Binding a methylglyoxal synthase with a helical minibinder

The starting design is a 93-residue minibinder that lays its first and fourth helices against methylglyoxal synthase from Lactobacillaceae. All structures and outcomes here are computed, with each effect judged by comparing predicted interfaces rather than by measurement.

Target sequence: MKIALIAHNNKKQELLNIAQQYSQVLKKQELFSTKQTGMEIHKIGISDIKLFKSGPEGGDIEVANMILKHDLDVLLFLIDPLSSHPHENDIQMLVRISNLHNVVFATNSATARVVLNSLQKHC

Starting binder sequence: MKLEEKLLEIFDLLLDLYGKFNKKRFKEFFEKVKELKEENKENPEFQESFDYLSKFYDKFMKTKPKSEEDIKERLRKIIYAYLRLLIIVEENQ

Predicted complex (target, then binder):
């Protein structure tokens, strides 16, 4: 499956913990992430990860493009609910396009684990 | 070529502009969307969504950007206004 792994800055360590926990199933997938996060996932031992070319805040835009072009199956995007980010409306737009294209979209670690557990059982 | 496919090609221009801004190519982007607006006069939702996008475009063009960071922030508003237009077209399929 084609899986994007993205997190807001203060959720990045939580994403890395999930990537470590599920490294065996993730290694079997086609993975995408932002440059900084993807390099940290690579350091965990998941070496086959494709990095977005956009700057540090362009990952959501790159994911939107992938969804619209039918190039993404799963979006794991850990969201910081306590931050007054100027981009809160951008997350709602990603939800709309994910729903239109029937993309699996997890915004928190509990949901991400449910998705990854399902992939482990079918692999 | 279908309207959705034209809008996706135009979205590639926005992604390129987000990576490396160019005022001439930004104007080309807007003119391409404006041409589609004129071709779709009978679609009131398209017209409304274009008007929403055009407000962000006009605001962008009124003042010189202060920094590369400011350019990207302004472009993000354009990109998400454009995605709203794309969603309306997809929902009407």
């Amino acid at each position: 499956m084609k899986i994007a792994l993205i997190a807001h800055n203060n959720k990045k360590q939580e994403l890395l913990n999930i990537a470590q926990q599920y490294s065996q199933v993730l290694k079997k997938q086609e993975l995408f992430s932002t440059k900084q996060t993807g390099m940290e996932i690579h350091k965990i031992g998941i070496s086959d990860i494709k990095l977005f070319k956009s700057g540090p805040e362009g990952g959501d835009i790159e994911v939107a493009n992938m969804i619209l072009k039918h190039d993404l199956d799963v979006l794991l995007f850990l969201i910081d609910p306590l931050s007054s980010h100027p981009h809160e409306n951008d997350i709602q737009m990603l939800v709309r396009i994910s729903n239109l294209h029937n993309v699996v979209f997890a915004t928190n670690s509990a949901t991400a684990r449910v998705v990854l557990n399902s992939l482990q059982k079918h692999c | 070529m279908k309207l959705e496919e034209k809008l996706l090609e135009i979205f590639d221009l926005l992604l390129d502009l987000y990576g490396k801004f160019n005022k001439k190519r930004f104007k080309e982007f807007f003119e391409k969307v404006k041409e589609l607006k004129e071709e779709n006069k009978e679609n009131p939702e398209f017209q409304e969504s274009f008007d929403y996008l055009s407000k962000f475009y006009d605001k962008f063009m009124k003042t010189k950007p202060k920094s590369e960071e400011d350019i990207k922030e302004r472009l993000r508003k354009i990109i998400y206004a454009y995605l709203r237009l794309l969603i309306i077209v997809e929902e009407n399929q």

On binder helix 1, Leu8, Phe11, Leu15 and Tyr18 line a helical stretch of the target spanning Gly58, Ile61, Asn65 and Leu68, while Asp12 forms a salt bridge with target Lys69. On helix 4, Arg76 and Tyr80 bond to target Asp60, and Ile79, Leu83 and Ile87 cover a hydrophobic patch including target Ile61, Met93 and Ile97. Binder Glu90 and Glu91 pair with target His101 and Arg96, respectively. Mutations always refer to the binder, and each trial builds on, and is compared with, the best design so far.

Trial 1. Can Tyr18→Trp/Leu83→Asp/Ile87→Arg be made without losing binding?

Result: No, predicted binding drops. The binder shifts. Trp18 adds contact with target Ser54 and Asp83 forms a salt bridge with target Arg96, but Arg87 loses isoleucine's contacts with target Met93, Ile97 and Leu100. Two charges probably suit this hydrophobic patch poorly.

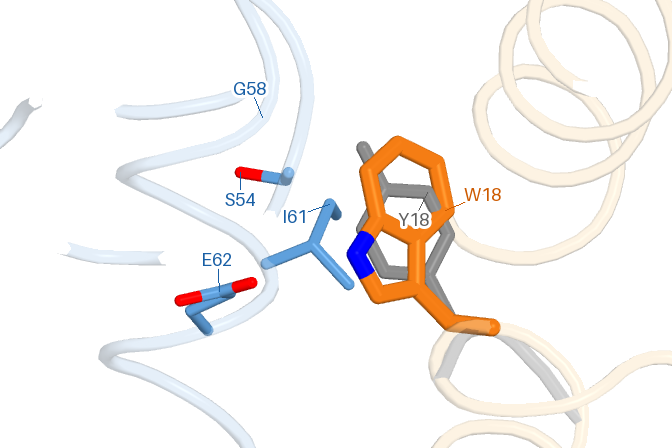
Tyr18→Trp near target Ser54, Gly58 and Ile61, with the old binder overlaid on the new pose (old side chain gray, new orange, target blue). In every panel, a dashed line is a polar contact in that particular model; the description keeps to bonds found in a majority of the models.

Trial 2. Is the Glu73→Tyr/Leu83→Tyr variant a stronger binder?

Result: No, it is predicted to be weaker. The model cannot place it reliably. Glu73 only grazes the target, whereas Leu83 rests on target Met93, where a rigid aromatic ring may not fit.

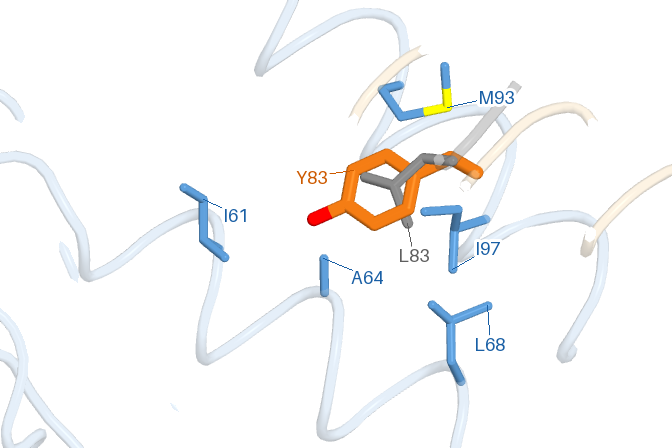
Leu83→Tyr among target Ala64, Leu68, Met93 and Ile97.

Trial 3. Does the Arg84→Lys/Leu86→Met variant hold the target more tightly?

Result: Seemingly not; its modelled grip stays similar. These conservative helix 4 mutations turn glancing contacts into closer ones, Lys84 with target Met93 and Met86 with target Leu68, but binder Glu91 leaves target Leu100. The starting design is kept.

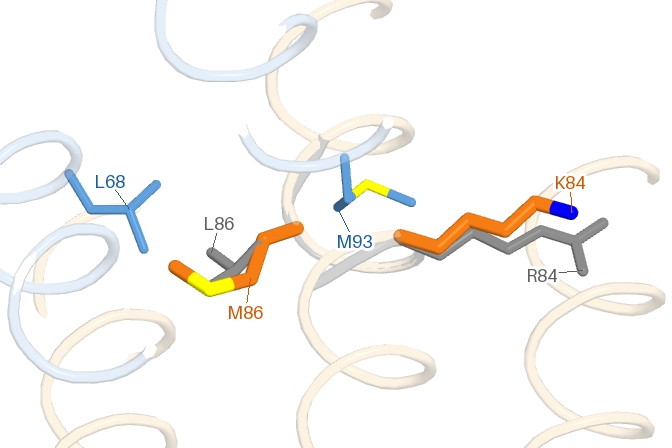
Leu86→Met and Arg84→Lys beside target Leu68 and Met93.

Trial 4. How is binding affected by Arg76→His/Tyr80→Asn/Ile87→Trp?

Result: Very negatively, in the prediction. No dependable complex emerges. The mutations remove Arg76's salt bridges to target Asp60 and Asp90, take Tyr80's ring off target Met93, and add bulk near target Ile97. Their separate effects are unknown.

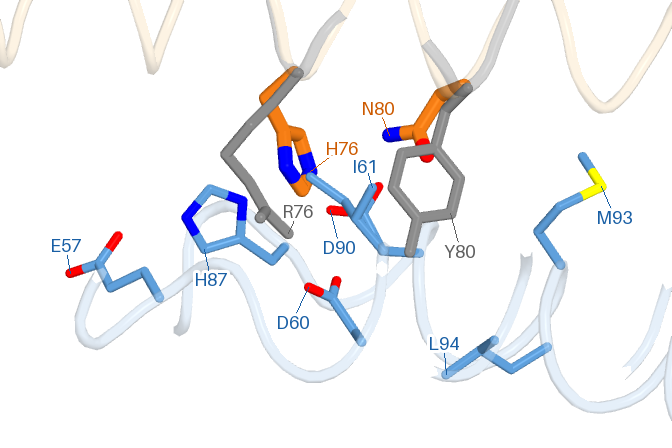
Arg76→His and Tyr80→Asn, overlaid on the earlier pose, near target Asp60, His87, Asp90 and Met93.

Trial 5. Does Leu83→Phe/Glu90→Asp reduce binding?

Result: Yes, predicted binding falls sharply. The binder's placement becomes uncertain. Another ring at 83 may crowd target Met93, and the shorter aspartate may not reach target His101 as Glu90 does.

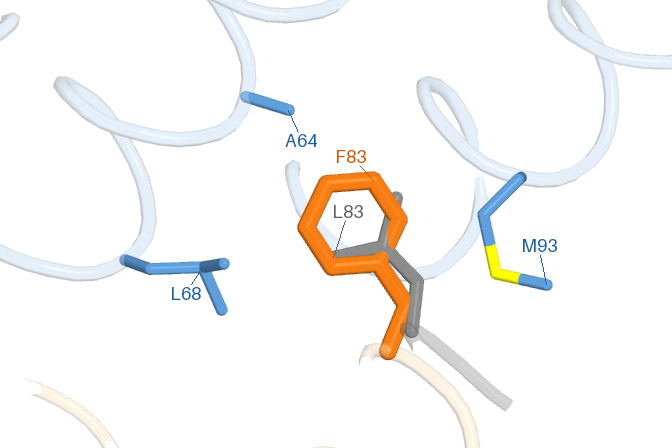
Leu83→Phe beside target Ala64, Leu68 and Met93.

Trial 6. Can Leu15→Met/Arg76→His be made without losing binding?

Result: Yes, binding is expected to improve. Met15 keeps leucine's contacts with target Ile61 and Asn65. His76 gives up arginine's salt bridges, but keeps the hydrogen bond to the backbone of target Glu57, forms others to target Asp60 and His87, and leans on target Ile61. A compact polar ring seems to suit this mixed surface, so the loss in trial 4 more likely involves the other mutations. This becomes the best design so far.

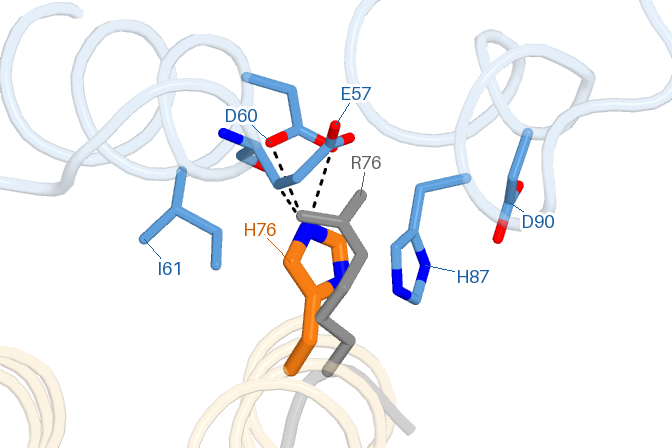
Arg76→His among target Glu57, Asp60, Ile61 and His87.

Trial 7. Is the Asp12→Glu/Met15→Tyr/Glu91→Arg variant a stronger binder?

Result: No, it is modelled as weaker. Tyr15 adds contact with target Glu62, but two salt bridges disappear. Glu12 merely lies against target Lys69, and Arg91 has no lasting contact, perhaps repelled by target Arg96.

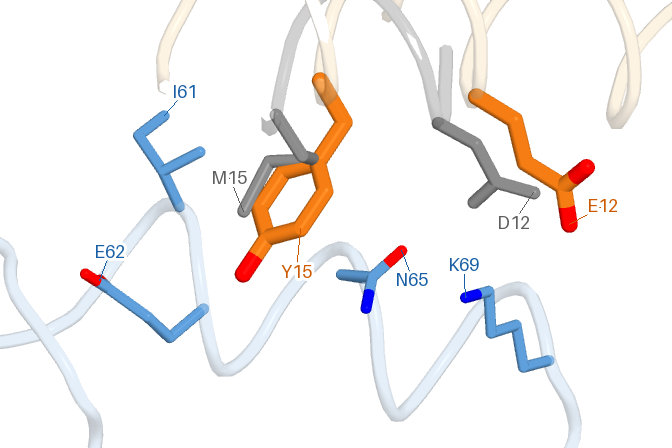
Met15→Tyr and Asp12→Glu along target Ile61, Glu62, Asn65 and Lys69.

Trial 8. Does the His76→Ser/Glu90→Ser variant hold the target more tightly?

Result: Seemingly not; its predicted grip loosens greatly. Ser76 loses histidine's hydrogen bonds and only brushes target Ile61, while Ser90 touches target Leu100 instead of bonding to His101. Serine appears too short at these sites.

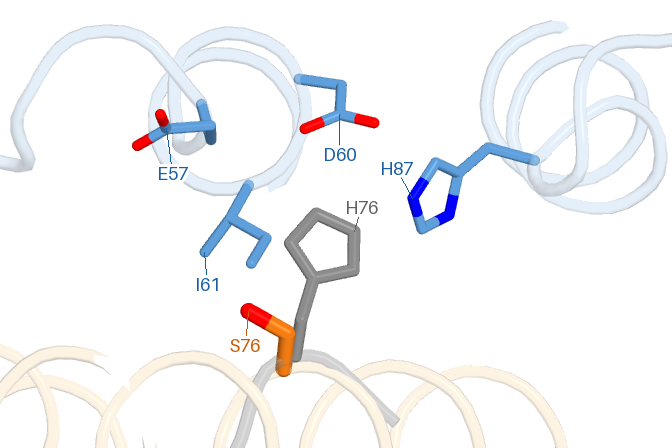
His76→Ser near target Glu57, Asp60, Ile61 and His87.

Trial 9. How is binding affected by Ile87→Trp/Glu90→Thr?

Result: Computed binding suffers badly. As with the earlier Trp87 variant, no reliable arrangement is found. Tryptophan may overfill isoleucine's place against target Met93, Arg96 and Ile97, and threonine lacks glutamate's reach toward target His101.

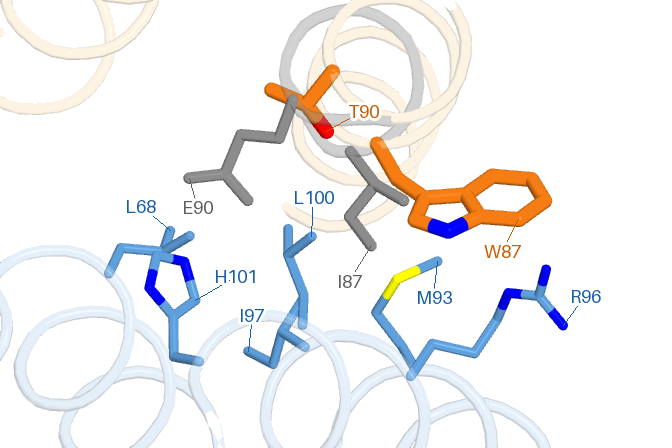
Ile87→Trp and Glu90→Thr facing target Met93, Arg96, Ile97 and His101.

Trial 10. Does Met15→Thr/Glu90→Lys reduce binding?

Result: Yes, a large reduction is predicted. The shorter Thr15 leaves target Asn65 and scarcely reaches Ile61. Lys90 still meets target His101 but forms no hydrogen bond, plausibly because its amine cannot accept one as a carboxylate can.

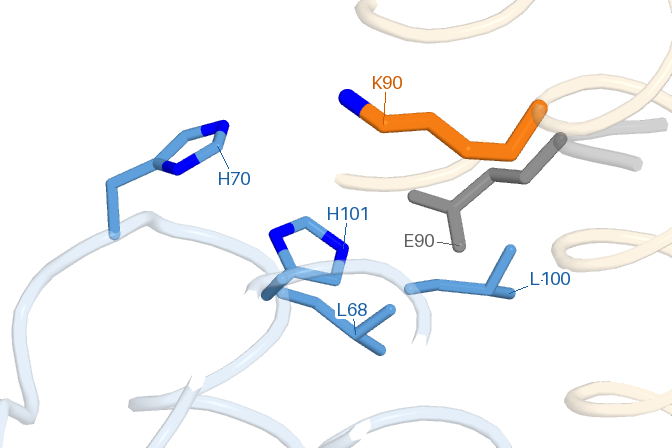
Glu90→Lys near target His70, Leu100 and His101.

Trial 11. Can Phe11→Val/Tyr18→Arg/Glu91→Phe be made without losing binding?

Result: No, predicted binding drops steeply. The model settles on no clear placement. The mutations shrink the side chain covering target Asn65 and Leu68, remove the ring over target Gly58, and take away target Arg96's charged partner. Any of these could contribute.

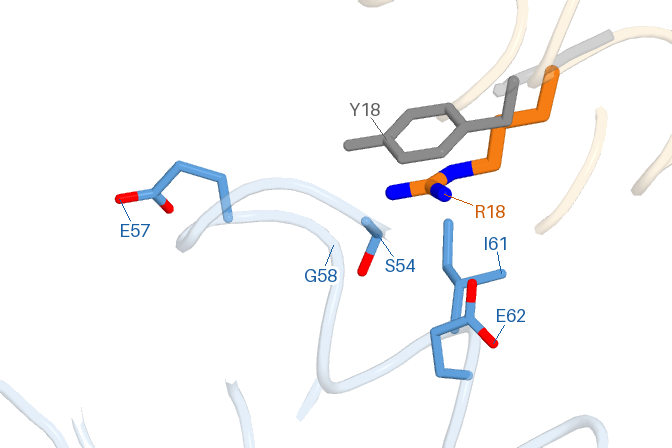
Tyr18→Arg near target Ser54, Gly58 and Ile61.

Trial 12. Is the Glu73→Arg/Leu83→Ser variant a stronger binder?

Result: No, it is predicted to be much weaker. Arg73 finds no stable partner. Ser83 still touches target Met93, but on helix 1, Met15 loses target Ile61 and Tyr18 loses target Ser54 and Gly58. A small polar residue at 83 may support the hydrophobic centre too poorly to keep both helices seated.

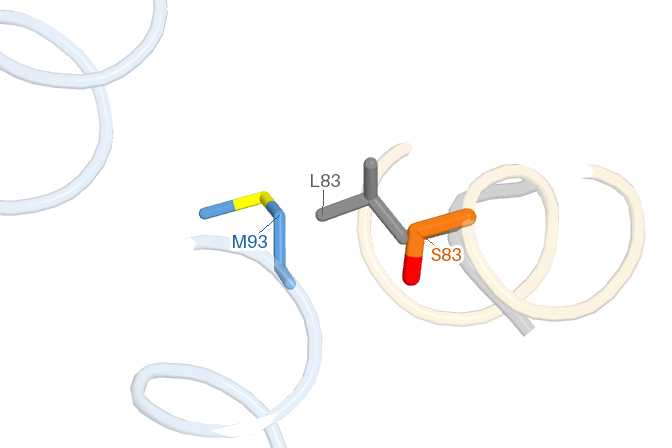
Leu83→Ser beside target Met93, with the old binder overlaid on the new pose.

Trial 13. Does the Arg84→Gly/Ile87→Ala variant hold the target more tightly?

Result: Seemingly yes, and the predicted gain is large. Of isoleucine's partners, Ala87 keeps only target Arg96, and Gly84 just skims target Met93 and Arg96. However, Glu45 on binder helix 3 gains a salt bridge with target Arg96. Removing bulk and a nearby positive charge may let that arginine reach it. Both mutations are carried forward.

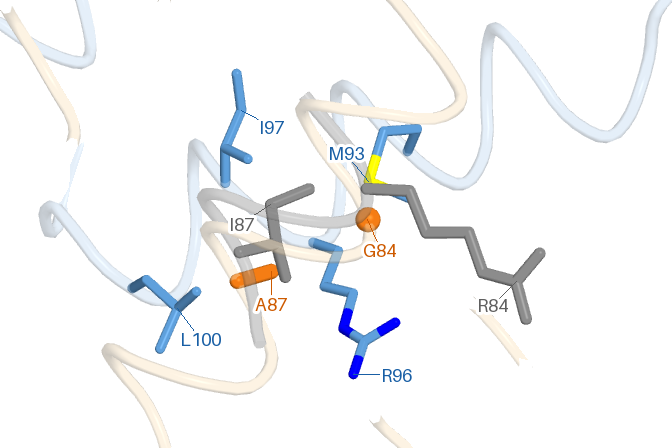
Ile87→Ala and Arg84→Gly facing target Met93, Arg96, Ile97 and Leu100.

Trial 14. How is binding affected by Asp58→Asn/Tyr82→Asn?

Result: Negatively, according to the model. Neither position, on helices 3 and 4 respectively, touches the target consistently before or after, and binder Leu83 even gains target Ala64 and Leu68. The contacts do not explain the decline.

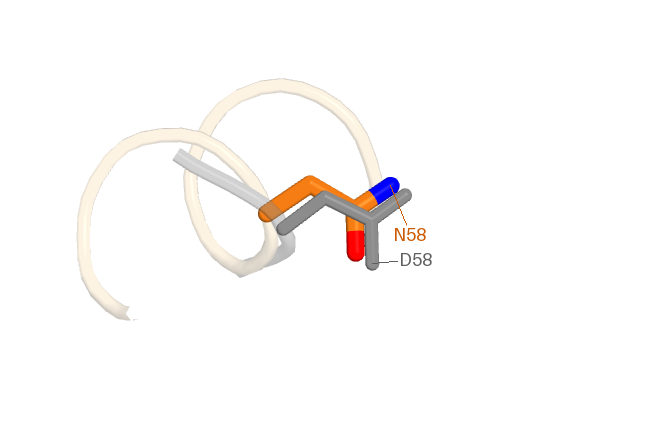
Asp58→Asn, with no target residue close enough to be drawn.

Trial 15. Does Tyr18→Ser/Tyr80→Arg reduce binding?

Result: Yes, it reduces predicted binding. Ser18 loses the ring's contacts with target Ser54, Gly58 and Ile61. Arg80 forms a salt bridge with target Asp60 and bonds to the Glu57 backbone, but leaves target Asp90 and Met93, while binder His76 loses its bond to Asp60. The new polar contacts apparently cannot make up for these losses.

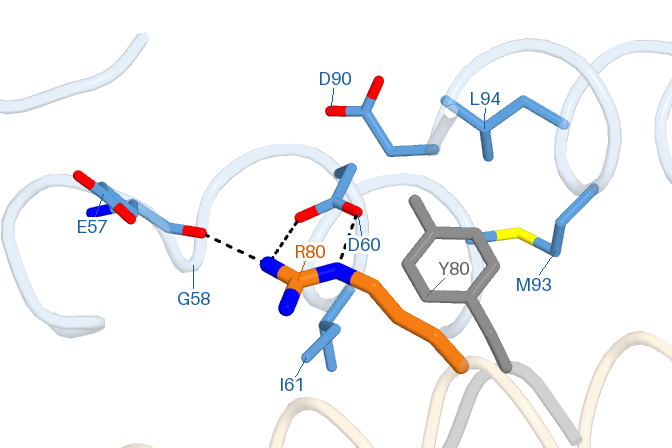
Tyr80→Arg among target Glu57, Asp60, Ile61 and Met93.

Trial 16. Can His76→Phe/Glu91→Ala be made without losing binding?

Result: No, binding is expected to fall a long way. No trustworthy complex is obtained. Phenylalanine keeps a ring but cannot donate histidine's hydrogen bond to target Asp60, and alanine cannot form a salt bridge with target Arg96.

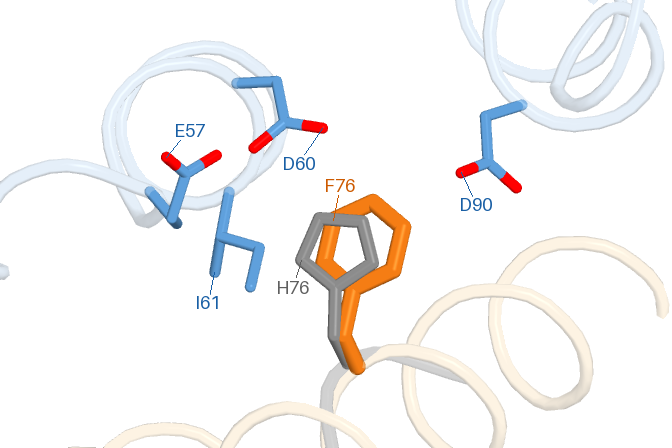
His76→Phe, overlaid on the earlier pose, near target Glu57, Asp60 and Ile61.

Trial 17. Is the Leu8→Ile/Glu90→Leu variant a stronger binder?

Result: No, the prediction is weaker binding. Ile8 meets target Lys69 instead of Leu68, trading away a hydrophobic partner. The nonpolar Leu90 loses the hydrogen bond to target His101 and hardly contacts it.

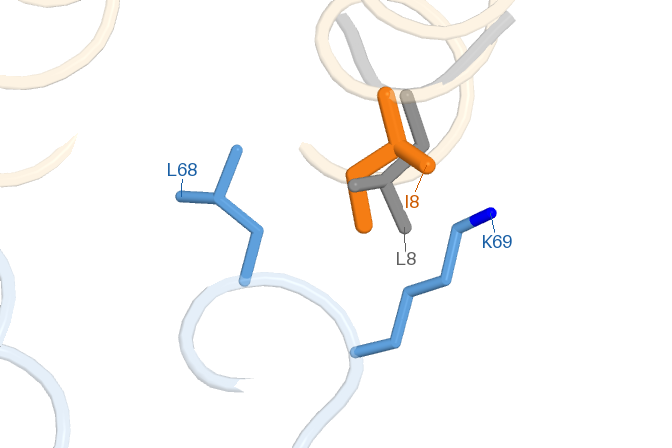
Leu8→Ile beside target Leu68 and Lys69.

Trial 18. Does the Phe11→Leu/Leu83→Val/Leu86→Ile variant hold the target more tightly?

Result: Seemingly yes; its modelled grip tightens. Leu11 keeps target Asn65 and Leu68, and Ile86 stays on Leu68. Val83, though smaller than leucine, reaches target Leu68 and Ile97 as well as Met93. Binder Met15 also gains target Glu62, and Tyr80 gains target Ile61. Compact hydrophobic side chains may let the helices settle closer. All three mutations are kept.

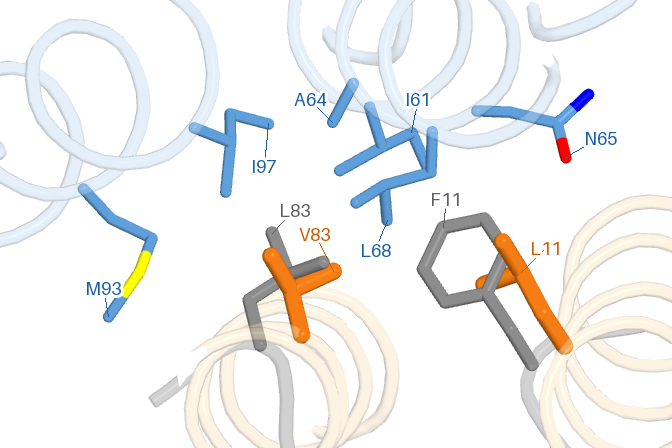
Leu83→Val and Phe11→Leu among target Asn65, Leu68, Met93 and Ile97.

Trial 19. How is binding affected by Leu11→Ile/Glu91→Tyr?

Result: Predicted binding is much worse. Ile11, branching nearer the backbone, only brushes target Asn65 and Leu68, where leucine sits firmly. Tyr91 keeps target Leu100 but loses the salt bridge to Arg96.

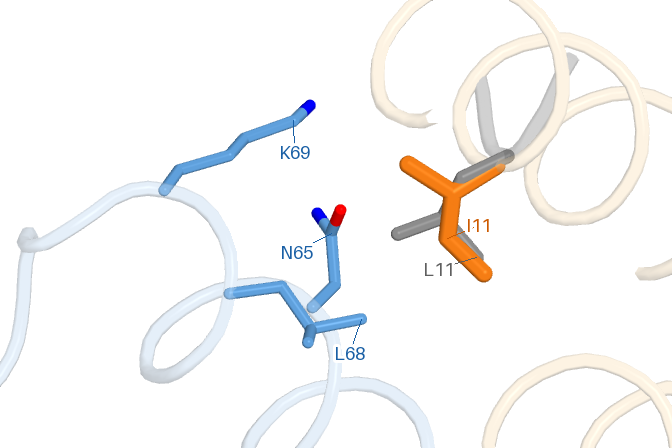
Leu11→Ile near target Asn65, Leu68 and Lys69.

The overall best is the design from trial 18, carrying Phe11→Leu/Leu15→Met/Arg76→His/Leu83→Val/Arg84→Gly/Leu86→Ile/Ile87→Ala. Its interface is modelled with confidence, and it is predicted to bind far better than the start.

Final binder sequence: MKLEEKLLEILDLLMDLYGKFNKKRFKEFFEKVKELKEENKENPEFQESFDYLSKFYDKFMKTKPKSEEDIKERLHKIIYAYVGLIAIVEENQ

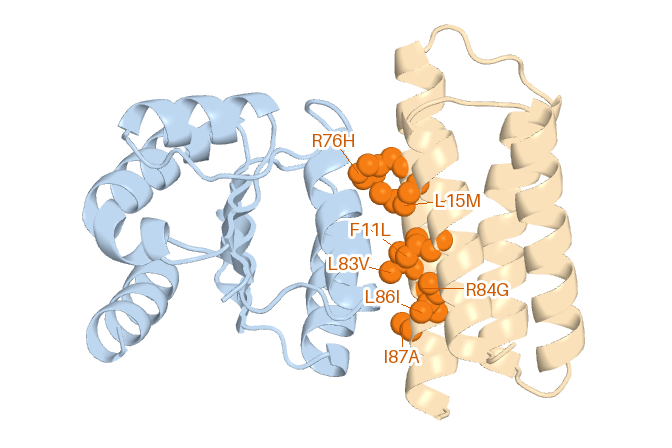
The final complex, with the target pale blue, the binder pale orange and side chains that differ from the start as orange spheres.

What does this target want from a binder? No mutation is tested alone, so preferences at single positions are inferences. The predictions favor a closely fitted hydrophobic centre over target Ile61, Leu68, Met93 and Ile97. Binder Leu8, Leu11, Met15, Ile79, Val83 and Ile86 supply it, with Tyr18's ring covering target Gly58 and very small residues at 84 and 87.

Around that centre, they favor polar side chains of matching reach. Binder His76 and Tyr80 combine ring packing with hydrogen bonds to target Asp60, and Glu90 bonds to target His101. Binder Asp12 pairs with target Lys69, and Glu45 and Glu91 with target Arg96. Every variant replacing Tyr18, Tyr80, Glu90 or Glu91 has weaker predicted binding. The predictions also argue against aromatic or polar residues at 83, tryptophan or arginine at 87, serine or phenylalanine at 76, and valine or isoleucine at 11.